The target was the exodeoxyribonuclease 7 small subunit from Eremococcus coleocola.

Target sequence: MTEIKNEPKDFEAALAELEQIVSQLEQGNLPLEEAIEAYKRGTQLSQFCKNKLTSAQETVAKLMTDQGSVPLDKE

Starting antibody Fv, with the heavy chain (HC) and light chain (LC) each numbered sequentially: VH: QVQLKQSGPGLVAPSQSLSITCTVSGFSITNYYFSWVRQPPGKGLEWLGVILPSGLTSYNSALKSRLTISKDNSKSQVFLKMNSLQSEDTARYYCASDEEYEGAMSYWGQGTSVTVSA VL: DVLMTQSPLSLPVSLGDQASISCRSSQSLLGILGNNLLEWYLQKPGQSPKLLIYKASNRASGVPNRFSGSGSGTDFTLKISRVEAEDLGVYYCFQNRYYPHTFGGGTKLEIK

Here is the predicted structure of the unmutated complex.
Amino acid sequence: MTEIKNEPKDFEAALAELEQIVSQLEQGNLPLEEAIEAYKRGTQLSQFCKNKLTSAQETVAKLMTDQGSVPLDKE
Amino acid sequence: QVQLKQSGPGLVAPSQSLSITCTVSGFSITNYYFSWVRQPPGKGLEWLGVILPSGLTSYNSALKSRLTISKDNSKSQVFLKMNSLQSEDTARYYCASDEEYEGAMSYWGQGTSVTVSA
Amino acid sequence: DVLMTQSPLSLPVSLGDQASISCRSSQSLLGILGNNLLEWYLQKPGQSPKLLIYKASNRASGVPNRFSGSGSGTDFTLKISRVEAEDLGVYYCFQNRYYPHTFGGGTKLEIK
Repeated sequence: MTEIKNEPKDFEAALAELEQIVSQLEQGNLPLEEAIEAYKRGTQLSQFCKNKLTSAQETVAKLMTDQGSVPLDKE
Repeated sequence: QVQLKQSGPGLVAPSQSLSITCTVSGFSITNYYFSWVRQPPGKGLEWLGVILPSGLTSYNSALKSRLTISKDNSKSQVFLKMNSLQSEDTARYYCASDEEYEGAMSYWGQGTSVTVSA
Repeated sequence: DVLMTQSPLSLPVSLGDQASISCRSSQSLLGILGNNLLEWYLQKPGQSPKLLIYKASNRASGVPNRFSGSGSGTDFTLKISRVEAEDLGVYYCFQNRYYPHTFGGGTKLEIK
């Protein structure tokens, strides 16, 4: 995973931004280029959260898998 | 100490553009949300848009064709531009940041009063 | 757009009374992380709005514990257990679950 630009301040900030990016993608109104950028940012934030929670890696992974993936194919 | 100081014109001719600058001190703006909100005289709050830390934006559905929100991290500034102003755009315009409570408008600018002459 | 409906529009009280303000959303505000993405703001005359409650029930720093937020999904309530003069003003609910983010119409808390 590439080192991210605009690295989140901390885990809570990364989760908050991730939640909002998912909300933008759910809206389904983004132009293709913006949707791709939102998806890329969301992936970066998800990886940042996983890296921050080494001892809680299962919890972060469970949060991302049990709550479901971002539904890009379910507009 | 966190401060969001707004600057911009107070009087705008019809059909002209509005530009407001929100200058931030007390923290680096790179990692925080910035929202713009307006309030017409005697009326409630209306959300205009947001810029996320990544630079991604979202706007009020009715106004999005006329709105642009941007930022310059190196200058600690967040910008609102609105085109084609009419009298119904007369309002007090606020910037706000989620610095303390992620996702929530924790800190607000003093507001910029904008009047569009008929 | 998510419609946010507040009631009452005006709430006259005597100092020391309990006050209750309702906010209903046209869609569930439950986020993917399990939080209700609903906030409460107070705006006093001539002032910028001030955050009171975030994620439906968490008080922001400096907000007295006589303020409490509750509710989930589409129905939310702000309560003030003992109204003081400094609490007077207009209360707005706000959702940040769906874009565009939207405010309620406001509830004016005023002296009888």

All structures and binding effects described here were computed, and none was observed in an experiment.

We began with HC S58->R/HC E99->D/LC Y99->H, which was expected to hurt binding badly. In the starting design, LC Y99 in CDR-L3 lay against target Q20, S23 and Q24, hydrogen-bonded to Q20 and made a backbone hydrogen bond with Q27. HC S58 only grazed the target, and HC E99 had no lasting contact. The variant could not be placed reliably, so replacing the well-connected tyrosine was the natural suspect, but only a suspect.

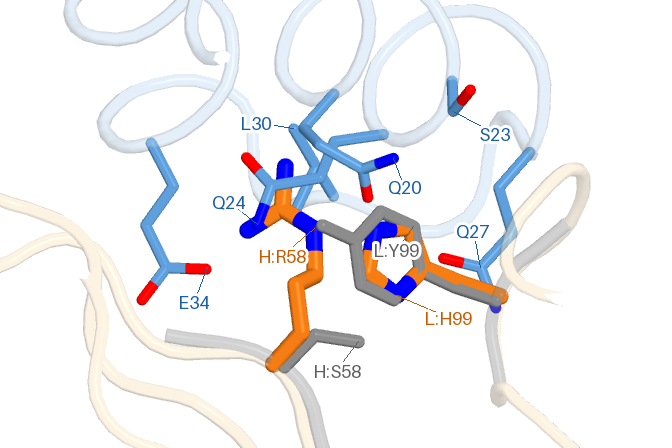
LC Y99->H and HC S58->R laid onto the earlier pose near target Q20, S23, Q24 and Q27, with old side chains in gray, new ones in orange and target residues in blue. The close-ups each come from a single predicted structure, whose polar contacts are dashed; the text counts only contacts that most of the models share.

Next came HC Y33->G/LC Y99->R, a pair expected to hurt. HC Y33, in CDR-H1, had rested on target E17 and Q20 and hydrogen-bonded to the backbone of A16 and E17. No trustworthy pose emerged, but both substitutions removed a ring from around target Q20, and neither glycine nor a flexible arginine seemed likely to replace that packing.

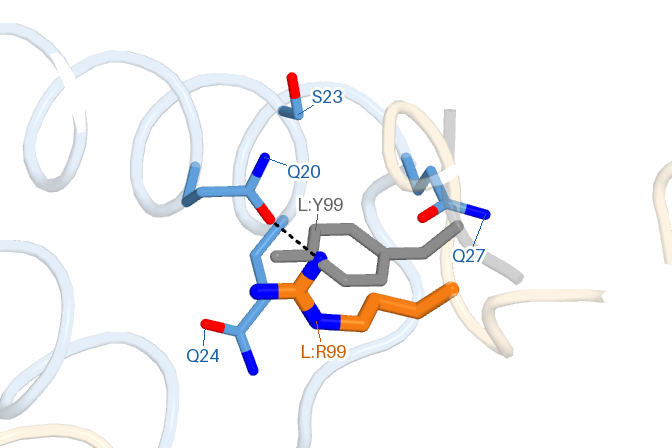
LC Y99->R beside target Q20, S23, Q24 and Q27.

The design HC E102->R/LC I32->V/LC P100->V was expected to hurt severely. HC E102, in CDR-H3, had touched target A13 and A16 while sitting near the like charge of D10, so arginine looked reasonable on paper. However, LC I32 lost some of the bulk it had placed against target E19 and V22, and removing LC P100 may have reshaped CDR-L3. Without a dependable pose, the cause stayed open.

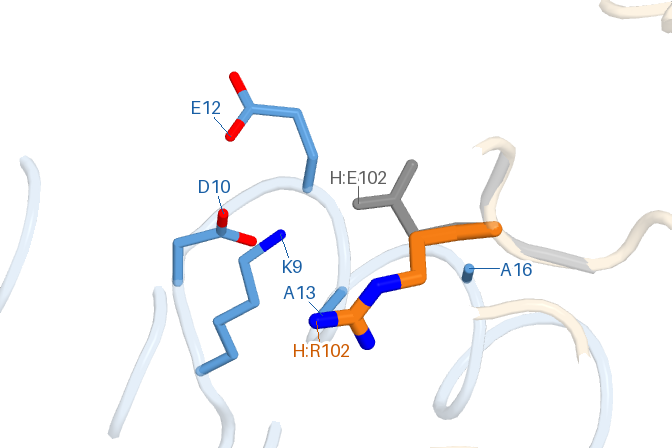
HC E102->R laid onto the earlier pose near target D10, A13 and A16.

In CDR-L1, LC L33->I/LC L37->P was expected to hurt. Both leucines had leaned on target E19, and LC L33 also reached target L15. Isoleucine branches closer to the backbone and proline restricts it, so either could have disturbed the loop, although the modelled complex was too uncertain to show this.

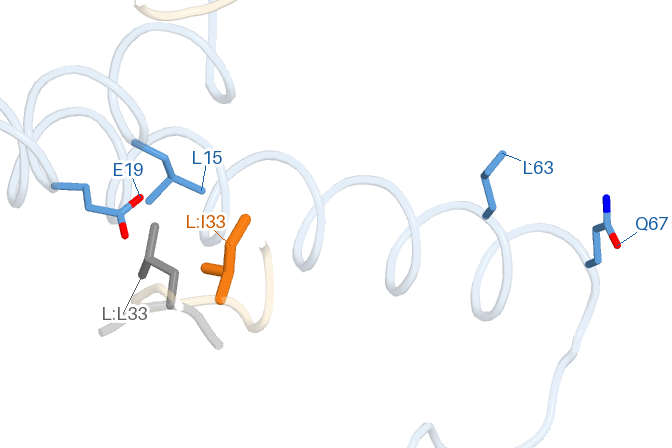
LC L33->I with target L15, E19, L63 and Q67.

With LC L37->Y/LC Y98->N/LC Y99->N, the change was expected to hurt a great deal. A bulky ring replaced the leucine at target E19, while small polar side chains replaced LC Y98, which had skimmed target E26, and the much more involved LC Y99. No reliable pose resulted. Suspicion of losing LC Y99 grew, though it had never been changed alone.

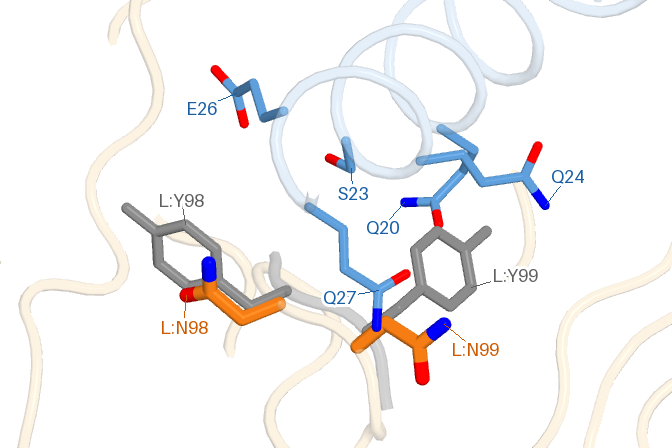
LC Y99->N and LC Y98->N laid onto the earlier pose along target Q20, S23, Q24, E26 and Q27.

Still built on the starting sequence, HC P53->L/LC I32->Y/LC L37->K was expected to help, and it became the best design so far. LC K37 kept the leucine's contact with target E19 and added a salt bridge to it, since lysine offers both a hydrocarbon stem and a positive tip. LC Y32 still covered target E19 and V22, and gained a backbone hydrogen bond with E19 and a hydrogen bond to E26.

HC L53, by contrast, only brushed target E17, where proline had sat snugly. Elsewhere, the unfavorable approach of HC E102 to target D10 disappeared, as did hydrogen bonds from HC Y33 to target A16 and from LC R97 to target S23. Better pairing with the target's glutamates was a plausible source of the gain, but no substitution could take sole credit.

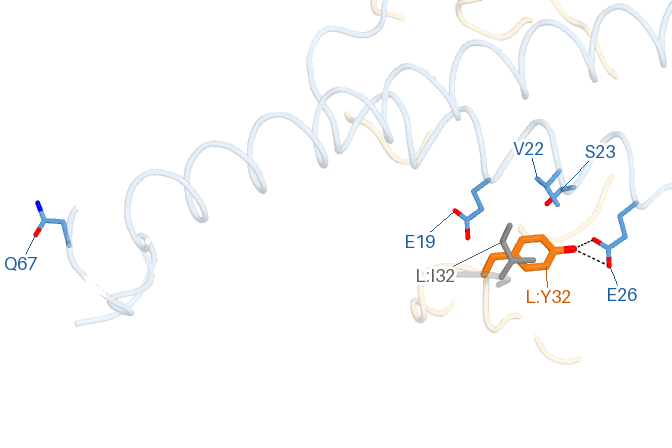
LC I32->Y near target E19, V22, S23 and E26.

On that new background, HC Y33->H/HC L53->I/HC L56->I was expected to hurt. HC H33 stayed against target E17 but lacked the tyrosine's hydrogen bond, and HC I53 settled against target N6. In CDR-H2, HC L56 had spanned target I21, E37, A38 and R41, whereas isoleucine reached only A38 and R41. Leucine's shape may therefore have suited this patch better than that of its isomer.

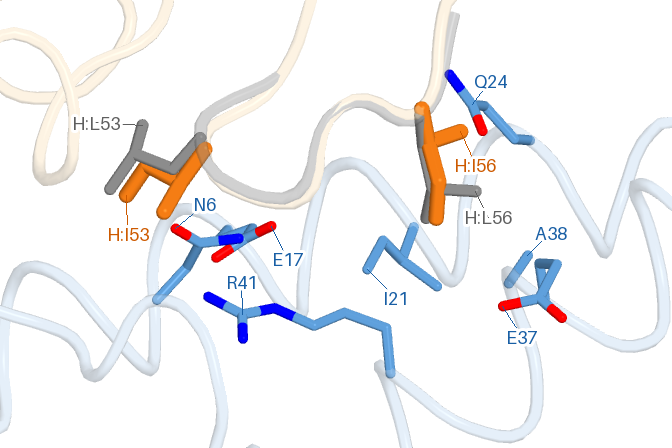
HC L56->I and HC L53->I among target N6, E17, I21, E37, A38 and R41.

The pair HC N31->H/HC Y33->F was expected to help, and both substitutions were carried forward. HC H31 rested against target K9, which asparagine had hardly reached. HC F33 gave up the hydrogen bond to the backbone of target E17 but lay across A16, E17 and Q20. Nearby, HC L52 gained contact with target E17, and HC L53 with P8 and E17. Closer packing seemed to outweigh the lost hydroxyl, though the two substitutions were not tested separately.

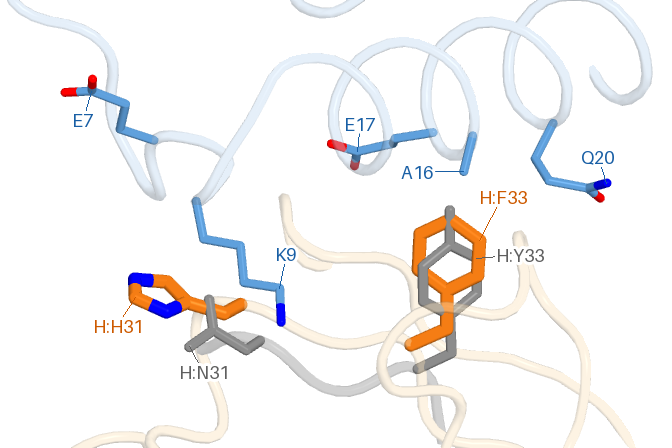
HC Y33->F and HC N31->H facing target K9, A16, E17 and Q20.

Then came HC L52->F/HC S58->D/LC K37->L, expected to hurt sharply. HC L52 had contacted target E17 and Q20, and HC S58 had sat at the fringe near Q24 and Q27. The variant had no credible pose. Still, leucine at LC 37 could not form the salt bridge to target E19, and aspartate added negative charge toward an acidic surface, so electrostatics offered one explanation.

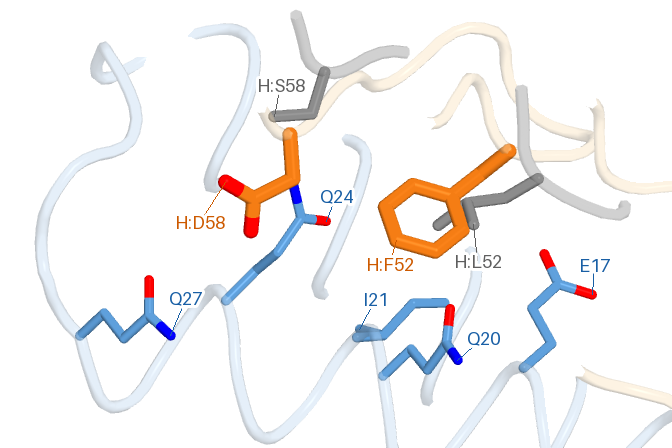
HC L52->F and HC S58->D near target E17, Q20, I21, Q24 and Q27.

HC Y32->K/HC L52->F/HC L56->Y was likewise expected to hurt greatly. HC Y32 had lain against target K9 and hydrogen-bonded to it, so lysine there risked repulsion. Tyrosine at HC 56 may have been too large for the leucine's place by target I21 and A38. The binding geometry was unresolved, and the role of HC F52 could not be separated from that of its companions.

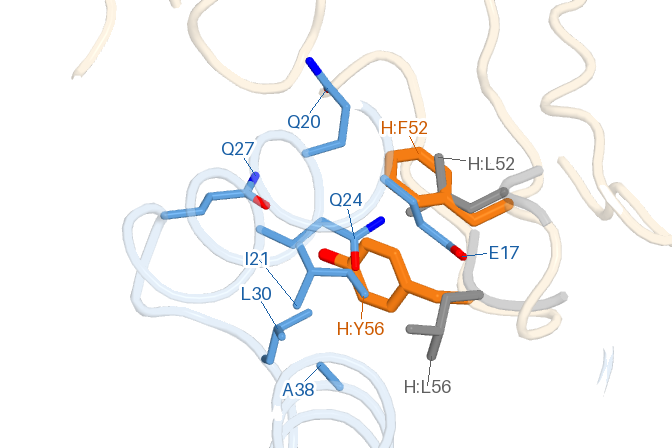
HC L56->Y and HC L52->F laid onto the earlier pose near target Q20, I21, Q24 and A38.

Within CDR-H2, HC S54->G/HC S58->I was expected to hurt. Glycine kept the backbone hydrogen bond with target E17 but lost the serine's side-chain bond to it and the contact with target R41. LC Y98 also lost touch with target E26. There were gains, including HC I58 against target Q24 and a salt bridge from HC K64 to target E34, but apparently they did not compensate.

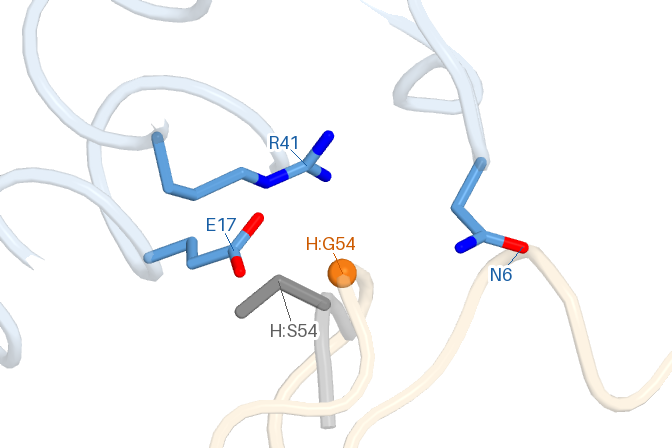
HC S54->G with target N6, E17 and R41.

The design LC Y32->L/LC Y99->F was expected to make little difference and was not kept. LC L32 held on to target E19 and V22 without the hydrogen bond to E26. LC F99 lost the hydrogen bond to target Q20 but covered Q20, S23, Q24 and Q27. Set beside the histidine, arginine and asparagine variants, this suggested that the large hydrophobic ring at LC 99 mattered more than its hydroxyl.

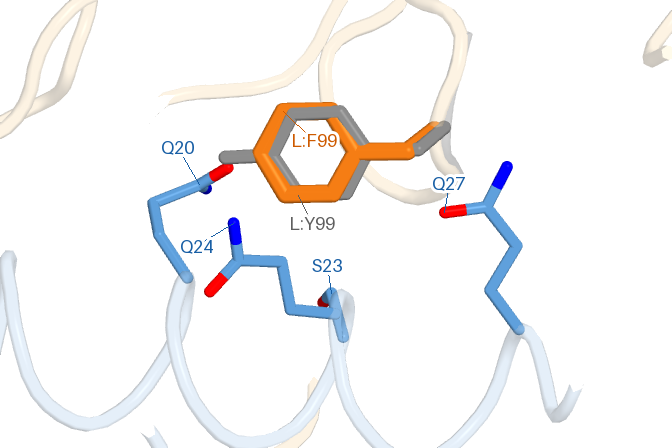
LC Y99->F alongside target Q20, S23, Q24 and Q27.

Together, HC L52->F/HC L53->P/HC S106->G were expected to help, giving a new best design so far. HC F52 kept target Q20 and traded contact with E17 for I21, a more natural partner for a nonpolar ring. The restored HC P53 sat on target E17, without the leucine's contact with P8 or its backbone hydrogen bond, and HC T57 regained a backbone hydrogen bond with target Q24. HC 106 made no stable contact either way, so contacts could not explain any contribution from it.

HC F52 had already appeared in two heavy losses. Those may have come from the accompanying substitutions, or the ring may have needed proline next door.

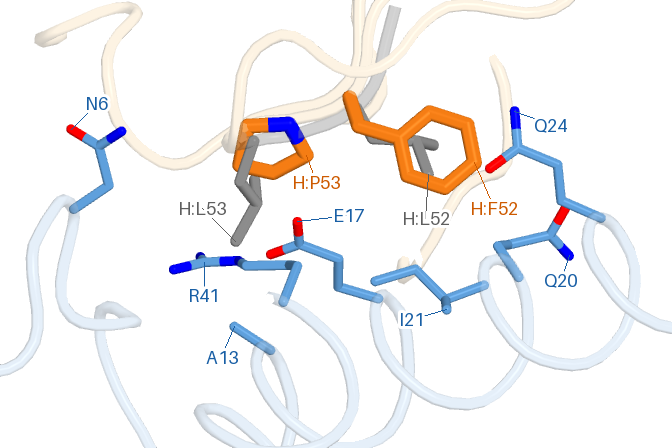
HC L52->F and HC L53->P near target E17, Q20, I21 and Q24.

From there, HC Y32->K/LC K37->L/LC Y98->H was expected to hurt badly. The original residues had supplied a hydrogen bond to target K9, the salt bridge to E19 and packing against E26, respectively. No convincing pose was found. The first two substitutions had each featured in an earlier large loss, consistent with a cost for mismatching the target's local charges.

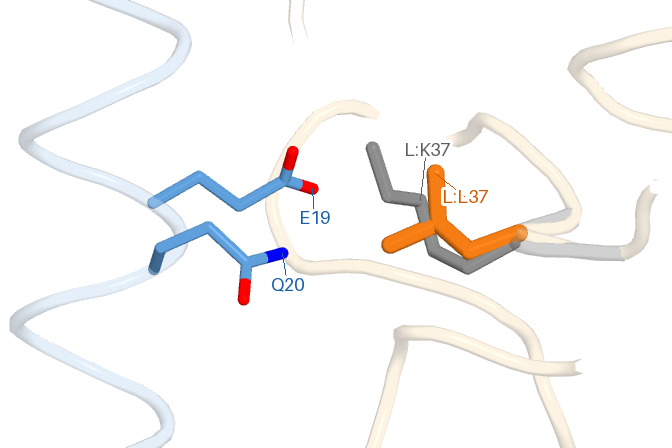
LC K37->L laid onto the earlier pose beside target E19 and Q20.

HC S58->G/LC Y32->A/LC N96->Q was expected neither to help nor to hurt appreciably, and was set aside. HC 58 remained marginal. LC A32 lost the tyrosine's hydrogen bonds and its contact with target V22, while LC Q96 kept the backbone bond with target Q20 and added a side-chain one. Either gains offset losses, or the tyrosine at LC 32 mattered less than its contacts implied.

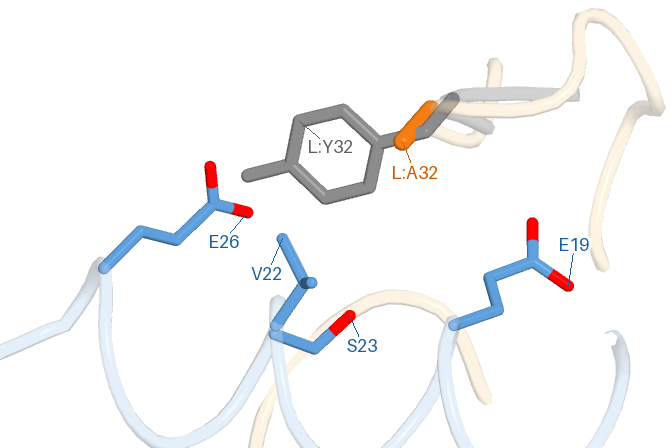
LC Y32->A near target E19, V22, S23 and E26.

The best design overall thus carried HC N31->H/HC Y33->F/HC L52->F/HC S106->G/LC I32->Y/LC L37->K. Its interface was modelled with confidence, and these substitutions together were expected to help greatly relative to the start.

Final sequence: VH: QVQLKQSGPGLVAPSQSLSITCTVSGFSITHYFFSWVRQPPGKGLEWLGVIFPSGLTSYNSALKSRLTISKDNSKSQVFLKMNSLQSEDTARYYCASDEEYEGAMGYWGQGTSVTVSA VL: DVLMTQSPLSLPVSLGDQASISCRSSQSLLGYLGNNKLEWYLQKPGQSPKLLIYKASNRASGVPNRFSGSGSGTDFTLKISRVEAEDLGVYYCFQNRYYPHTFGGGTKLEIK

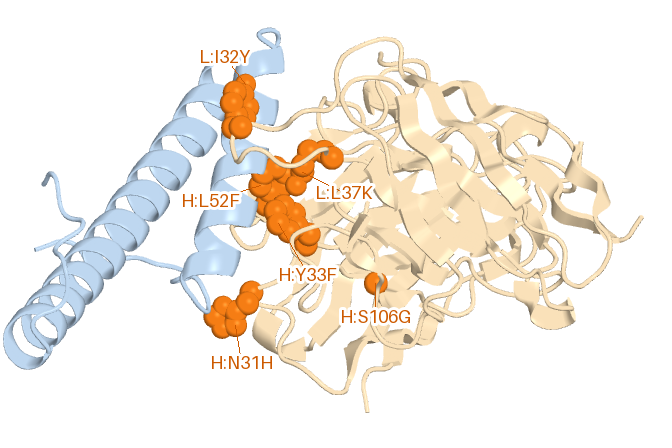
The whole final complex, with the target in pale blue, the binder in pale orange and side chains that differ from the start as orange spheres.

So what did this target want? The predictions favored aromatic rings around target Q20 and its helical neighbors: phenylalanine at HC 33, phenylalanine at HC 52 with proline beside it, and tyrosine or phenylalanine at LC 99. Around that core, they favored lysine at LC 37 for target E19, serine at HC 54 for target E17, leucine at HC 56 for the patch around target I21 and A38, and histidine and tyrosine at HC 31 and 32 for target K9. LC 32 appeared more forgiving.

They disfavored designs that put small or strongly polar residues in place of the central rings, set a positive charge against target K9, gave up the salt bridge to target E19, removed the HC 54 hydroxyl or reshaped HC 56. Because the substitutions always came in groups, each of these preferences remained an inference.